The starting design is a 63-residue minibinder of three helices, set against a YbjN domain-containing protein from Actinomycetes.

Target sequence: MSAVEVLRAYLVDNEIEHEEIGETSFSLTLPGEKKLQTPVRLDVGSHALGVHAFVCRNPDENHARVYRWLLERNLRMYAVSFAVDRTGDIYLEARLPLSAVEPDELDRILGSVLANADESFNAILELGFASSIRKEWEWRISRGESTRNLEAFRGWLEA

Starting design: MSEDEKESRLFLEDMFEFRFFIDLYGKSDSERAKKILKKYLKRFKEYAEEDGLFKKVYKKYFE

Backbone model:
């Protein structure tokens, strides 16, 4: 079976919602508990399967601290790495040789993407967005506007 | 996580991700991908109508 056929069968057999967005490309969204959605693009190339998971947009601040945190985290993650693209957006990336594309490894890689995105999201927000979120919260309070869409950060902001 | 916290978290994630989703599905010729894109655009427009920060981010992307 080709790597594309192995991947397709894996996604179908495990009832993972996905879209085929090209002959060798798949998209899916992994549900988490802290990071509720992690979009993933899977590209089957000539030598490897590329895994590209979107974690967070370019941070507003503390880029050096964010990047150091991501790099130190990379030392302990199974088969995936944090990366920053040309626009400064943060991804989890993996490349598997085509010979490693089989159900158990696909499960381990996608599990690693989900776990690490979910476990890292709050730290990335705290380091890279804390001042922006606090300023927006205080701005809305001062104007009597709703803070409903910032509710996840209330305990953080009021501490 | 409370329902309010989940809604707030999903709102933030959508605000971070809408450009990625639009680019991902907007470049596909698949009819399924086009349907998915329309669903996301509707949701993002609704957020922009209800929230000033999302509106600024949304308007900047489409202007």
């Amino acid at each position: 079976m080709s790597a594309v056929e192995v991947l397709r069968a894996y996604l179908v057999d495990n009832e993972i919602e996905h879209e085929e967005i090209g002959e060798t490309s798949f998209s899916l969204t992994l549900p988490g508990e802290k990071k509720l959605q992690t979009p993933v693009r899977l590209d089957v190339g000539s030598h490897a399967l590329g895994v590209h998971a979107f974690v967070c947009r370019n941070p507003d601040e503390n880029h050096a601290r964010v990047y150091r945190w991501l790099l130190e985290r990379n030392l302990r993650m199974y088969a995936v790495s944090f990366a920053v693209d040309r626009t400064g957006d943060i991804y989890l990336e993996a490349r598997l040789p085509l010979s490693a594309v089989e159900p158990d490894e696909l499960d381990r890689i996608l599990g690693s993407v989900l776990a690490n995105a979910d476990e890292s999201f709050n730290a990335i927000l705290e380091l890279g967005f804390a001042s922006s979120i606090r300023k927006e919260w205080e701005w809305r309070i001062s104007r009597g506007e709703s803070t409903r869409n910032l509710e996840a950060f209330r305990g953080w902001l009021e501490a | 996580m409370s329902e309010d916290e989940k809604e707030s978290r999903l709102f933030l994630e959508d605000m971070f991700e809408f450009r990625f989703f639009i680019d991902l599905y907007g470049k596909s010729d698949s009819e399924r991908a086009k349907k998915i894109l329309k669903k996301y655009l509707k949701r993002f427009k609704e957020y922009a109508e209800e929230d000033g920060l999302f509106k600024k981010v949304y308007k900047k992307y489409f202007e």

Helix 1 of the binder supplies most of the interface. Its first turns lie along the target's R148 to F153, its middle meets the target's K34 to P39 and a hydrophobic patch around F121 and L125, and its far end reaches target I21. Helix 2 touches target E19, while the next loop and the start of helix 3 sit by target E136 and R140. All structures and outcomes here are computed predictions, untested by experiment. Each mutant is made from the best design so far, called the template, and compared with it.

The first mutant changes D to F at position 14 and S to T at position 30. In summary, the prediction is a large setback. Binder D14 hydrogen bonds to target Q37, which a phenylalanine side chain cannot do, whereas S30, in a loop, only grazes target E20. The mutant cannot be placed reliably on the target, and the lost hydrogen bond is one plausible cause.

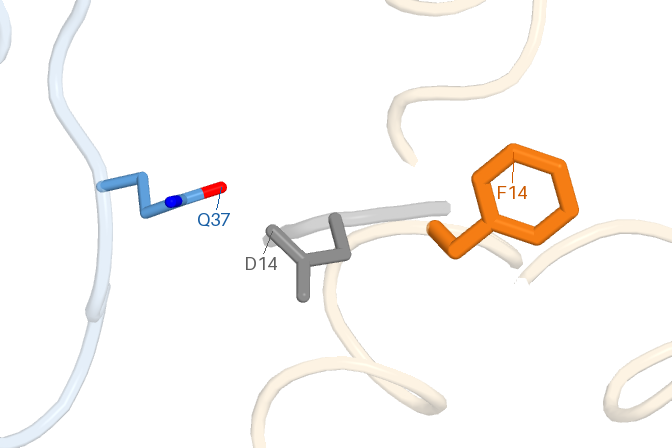
D to F at position 14, with the old side chain in gray, the new one in orange and target Q37 in blue. Only one of the repeated predictions is pictured each time, with dashes for its possible hydrogen bonds; the description keeps to bonds found in a majority of the models.

A mutant with E to K at position 50 is compared with the template, and its predicted binding is judged worse. E50, in helix 2, has no lasting contact with the target, and the mutant's placement is uncertain, so contacts do not explain the cost of this charge reversal.

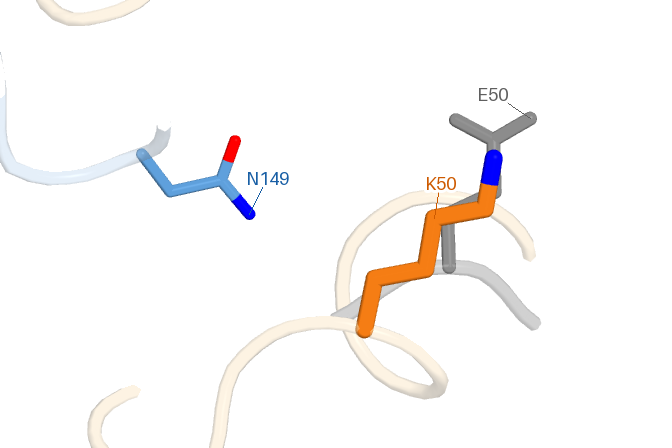
E to K at position 50, shown with target N149.

Next comes S to T at position 30 alone; relative to the template, modelled binding deteriorates. No dependable complex emerges, and the serine's faint contact with target E20 offers little explanation. The loss is smaller than in the first mutant, suggesting that F14 adds harm there.

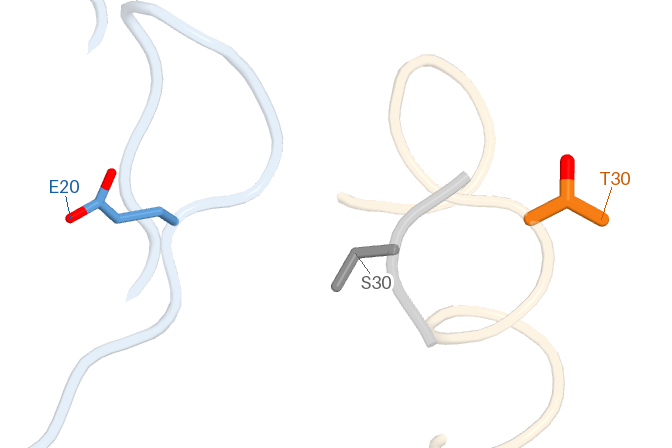
S to T at position 30, shown with target E20.

With R to M at position 32 and D to W at position 51 introduced, predicted affinity falls sharply. R32 in helix 2 forms a salt bridge with target E19, while the binder's loop residue D51 pairs with target R140 and hydrogen bonds to target N149. Neither replacement is charged, which may explain why the mutant finds no clear position, though the mutations cannot be judged separately.

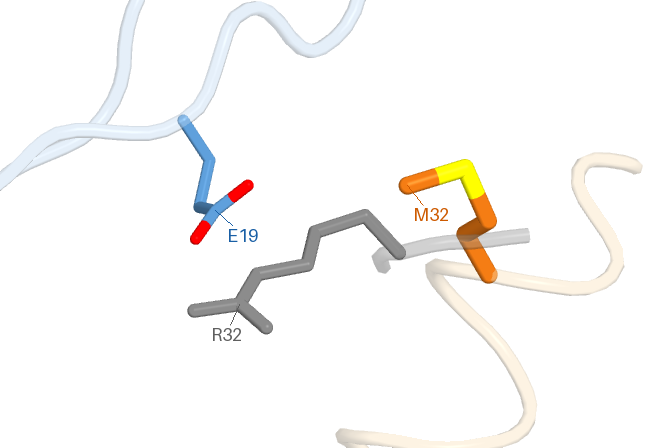
R to M at position 32, shown with target E19.

For R to Q at position 9, the computed result is a large setback. From helix 1, R9 hydrogen bonds to the target's N122 and K34 backbone and lies against its L36 and F121. Glutamine is shorter and neutral, and probably cannot span these partners. The binding geometry becomes uncertain.

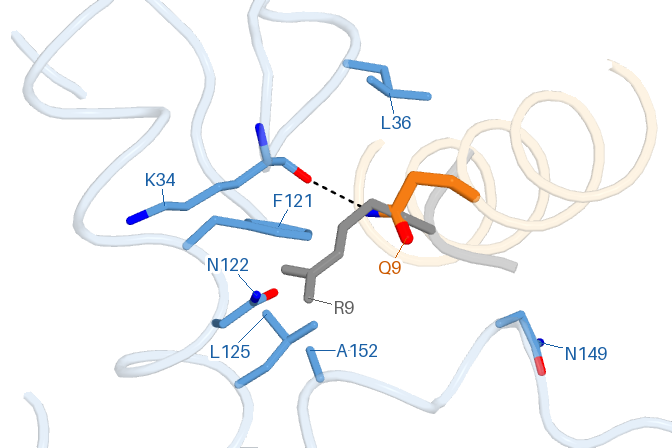
R to Q at position 9, among target K34, L36, F121 and N122.

The mutant with S to E at position 8 and Y to R at position 47 is weighed against the template, and its predicted binding is far worse. Binder S8 hydrogen bonds to the backbone of target N149, E151 and A152, while Y47 in helix 2 has no regular partner on the target. Glutamate may be too large for the serine's niche, but the complex is poorly defined and either mutation could be responsible.

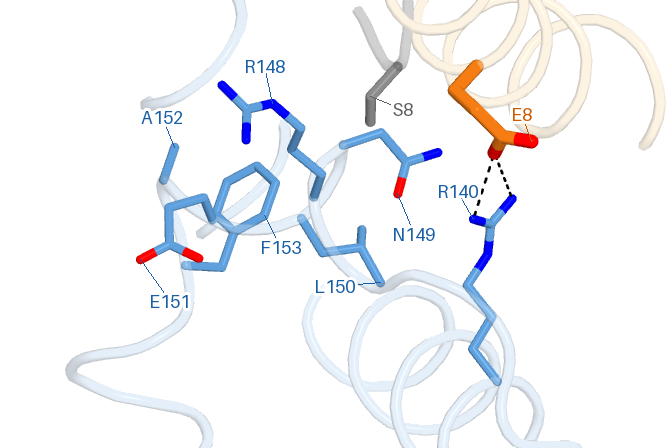
S to E at position 8, beside target R148 to F153.

Next are L to M at position 53 and F to V at position 62, both in helix 3; modelled binding improves greatly. L53 rests against target E136, and the longer, flexible methionine reaches target R140 as well. Position 62 makes no consistent target contact before or after. Elsewhere, binder R19 gains packing and a hydrogen bond with target T87, S8 loses its hydrogen bonds to the backbone of target N149 and E151, and R9 leaves target F121. The methionine's reach may help, but neither mutation is tried alone. Both pass into the new template.

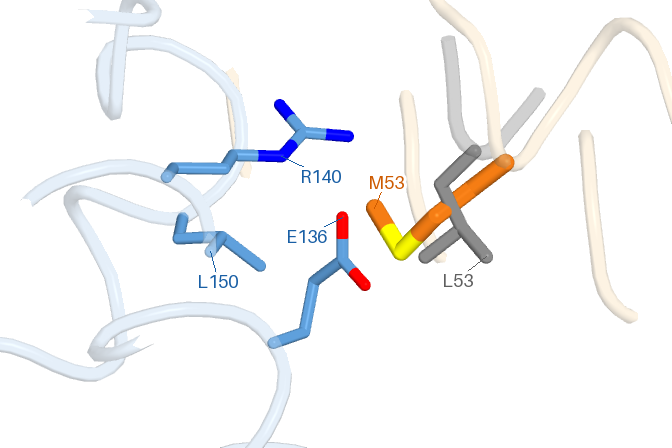
L to M at position 53, shown with target E136, R140 and L150.

With F to M at position 11 and F to L at position 16, expected affinity drops steeply. Both sit in helix 1, where F11 leans on target N149 and F16 nestles among target C56, R57, F121, L125 and F129. No reliable arrangement is found for the mutant. Leucine may underfill this largely hydrophobic site, although losing the ring at position 11 could also matter.

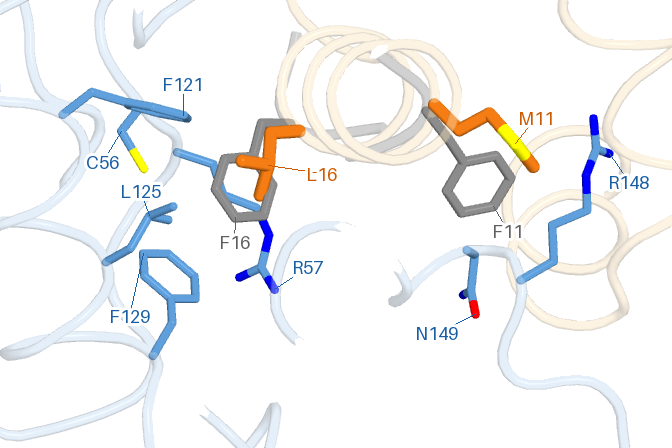
F to L at position 16 and F to M at position 11, with target F121, L125, F129 and N149.

Changing S to D at position 8 amounts to a large predicted setback. In this template, S8 fits against target N149, L150 and E151 and hydrogen bonds to the backbone of target A152. Aspartate leaves the binder without a settled placement, as in the earlier mutant carrying glutamate here. Extra bulk and a negative charge near target E151 seem poorly tolerated.

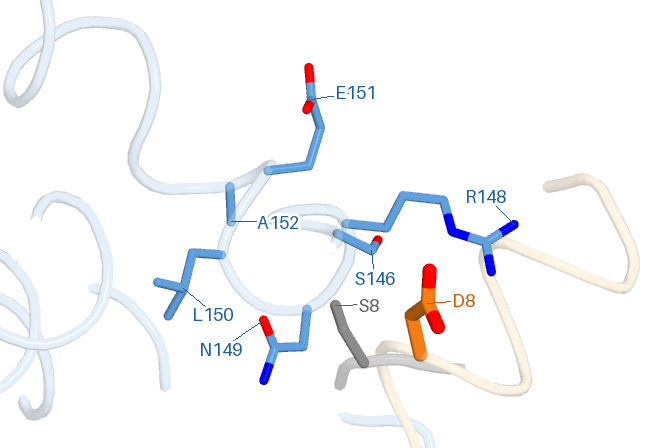
S to D at position 8, beside target N149, L150, E151 and A152.

The mutant with E to V at position 7 is assessed next, and its computed binding is far worse. E7 forms a salt bridge with target R148 in the starting design but has no persistent contact in the template, so contacts do not explain the result. Valine's low helix propensity may contribute to the uncertain fit.

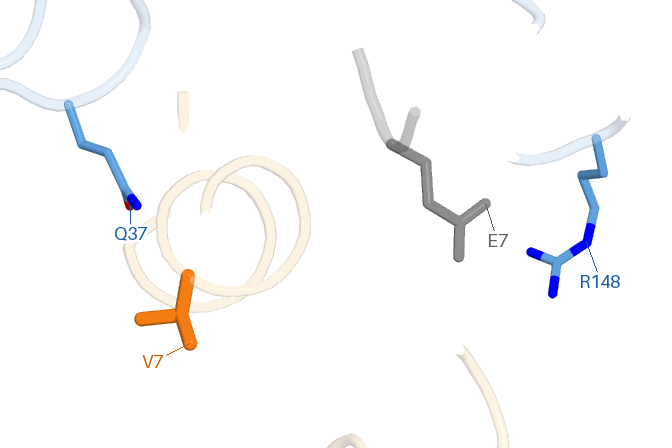
E to V at position 7, shown with target Q37 and R148.

For F to T at position 11 together with D to T at position 14, predicted binding deteriorates severely. The mutations remove the ring lying on target N149 and the carboxylate that hydrogen bonds to target Q37, and no new contacts can be assigned with confidence. Either loss may matter, and two beta-branched residues could also weaken helix 1.

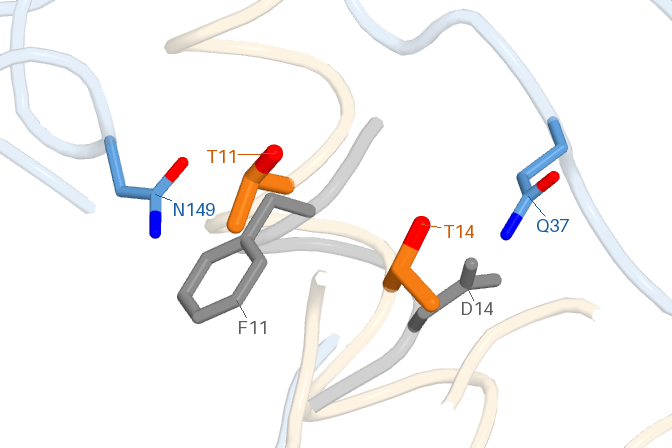
F to T at position 11 and D to T at position 14, with target Q37 and N149.

With F to L at position 16 and R to K at position 19, modelled affinity falls a long way. In the template, R19 of helix 1 forms salt bridges with target D85 and D89 and hydrogen bonds to target T87. Lysine keeps the charge but lacks arginine's broad hydrogen-bonding group. Both mutants carrying L16 fail to dock convincingly, which casts suspicion on the loss of the F16 ring without isolating it.

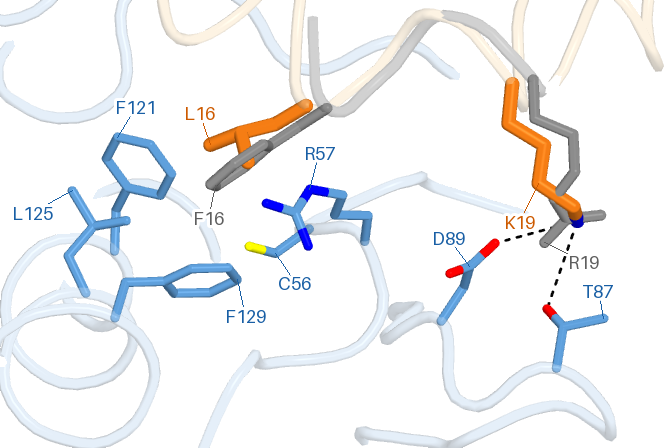
F to L at position 16 and R to K at position 19, with target T87, D89, F121 and L125.

The verdict on F to I at position 21 is a predicted improvement. Both side chains pack from helix 1 against target P39, so an aromatic ring appears unnecessary here. Binder F16 now also touches target F54, while binder E17 loses its salt bridge to target K35. The smaller hydrophobic residue may let the helix seat more snugly. This mutant becomes the template.

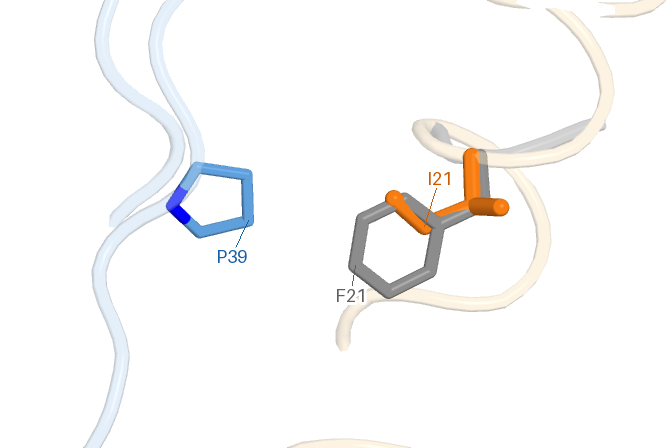
F to I at position 21, shown with target P39.

A mutant with L to P at position 10 is set against this template, and its predicted binding is much worse. Binder L10 now lies against target L36. Proline lacks the backbone amide hydrogen that a helix needs, so it probably distorts helix 1, consistent with the absence of a well-defined complex.

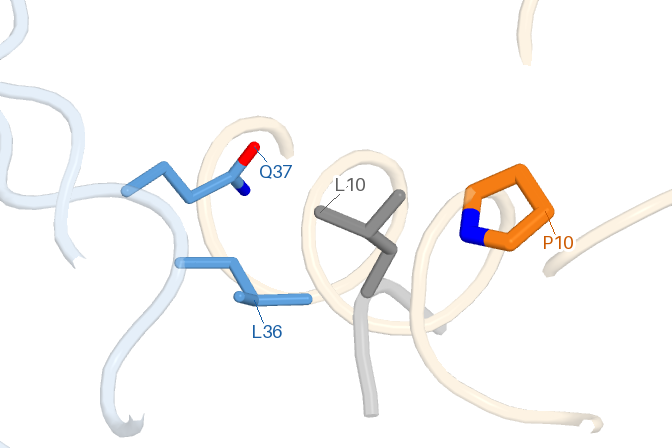
L to P at position 10, shown with target L36 and Q37.

Next is L to V at position 10; modelled binding is essentially unchanged. Valine only brushes target L36 and Q37, suggesting that leucine's fuller packing is dispensable and that proline's cost comes from the backbone. The template keeps L10.

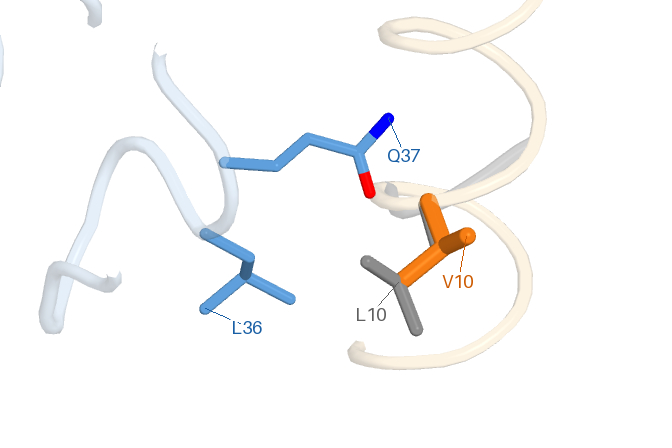
L to V at position 10, shown with target L36 and Q37.

With E to L at position 13, predicted affinity falls sharply. E13, midway along helix 1, forms a salt bridge with target K35, hydrogen bonds to the backbone of target L36 and Q37, and touches target F121. Leucine can supply none of the polar interactions, a likely reason that the mutant has no clear binding mode.

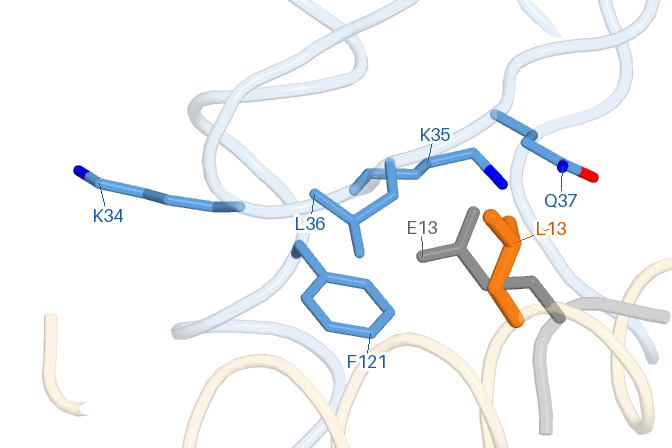
E to L at position 13, among target K35, L36, Q37 and F121.

Changing E to Y at position 13 is also a large computed setback, again leaving the placement in doubt. Tyrosine can hydrogen bond, but it is bulky and uncharged. Together, the two replacements suggest that target K35 and the adjoining backbone favor glutamate's carboxylate.

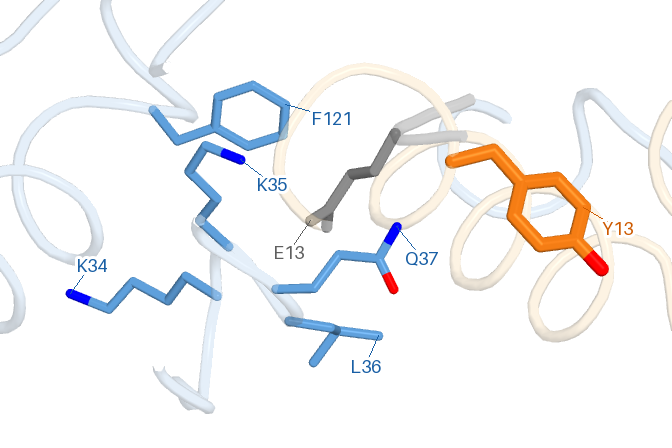
E to Y at position 13, among target K35, L36, Q37 and F121.

The mutant with D to R at position 4 and E to Y at position 5 is compared with the template, and its expected binding is far worse. Both original residues touch target E151, and E5 also touches target A152. The mutant's contacts cannot be read reliably. Larger side chains may crowd this edge, or helix 1 may miss the acidic residues that stabilize its N-terminal end.

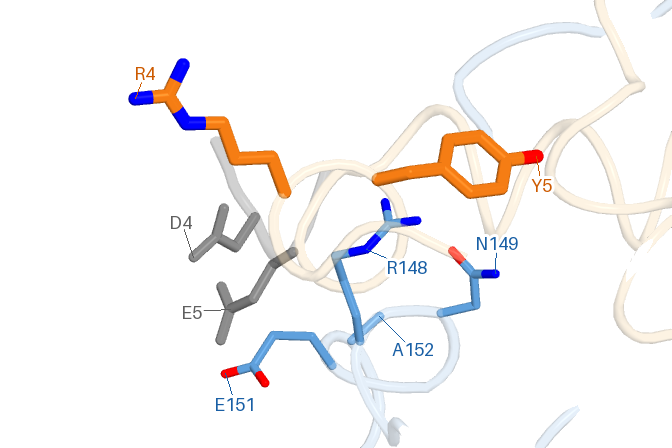
D to R at position 4 and E to Y at position 5, with target R148, N149, E151 and A152.

The best design overall carries F to I at position 21, L to M at position 53 and F to V at position 62, and is predicted to bind far better than the starting design, with a confidently modelled interface.

Final design: MSEDEKESRLFLEDMFEFRFIIDLYGKSDSERAKKILKKYLKRFKEYAEEDGMFKKVYKKYVE

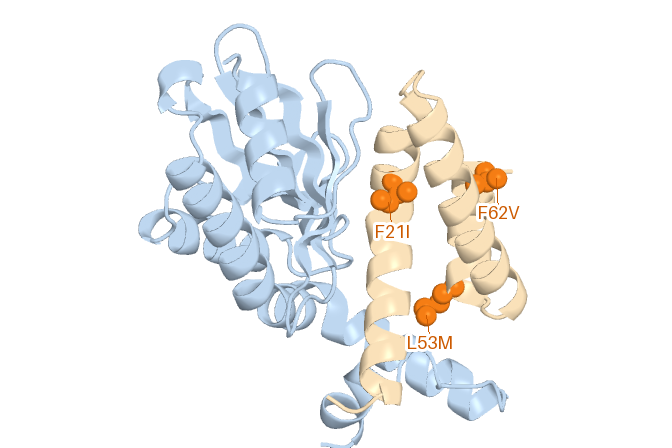
The final complex, with the target in pale blue, the binder in pale orange and the side chains that differ from the start as orange spheres.

Against this target, the predictions favor an unbroken first helix that combines specific polar contacts with a hydrophobic center. Single mutations support a small serine at binder position 8 against the backbone of target A152, arginine at 9 reaching target K34 and N122, glutamate at 13 engaging target K35 to Q37, and a compact hydrophobic residue such as isoleucine at 21 on target P39. Paired mutations point, less firmly, to aspartate at 14 for target Q37, phenylalanine at 16 for the hydrophobic patch, arginine at 19 for target D85 and D89, and the salt bridges of binder R32 and D51. Methionine at 53, against target E136 and R140, is favored in company with valine at 62.

Position 10 tolerates valine, but the predictions argue against proline there, acidic residues at 8, glutamine at 9 and leucine or tyrosine at 13. They also favor keeping binder E7, S30 and E50, a reminder that a residue with little or no target contact is not necessarily free to change.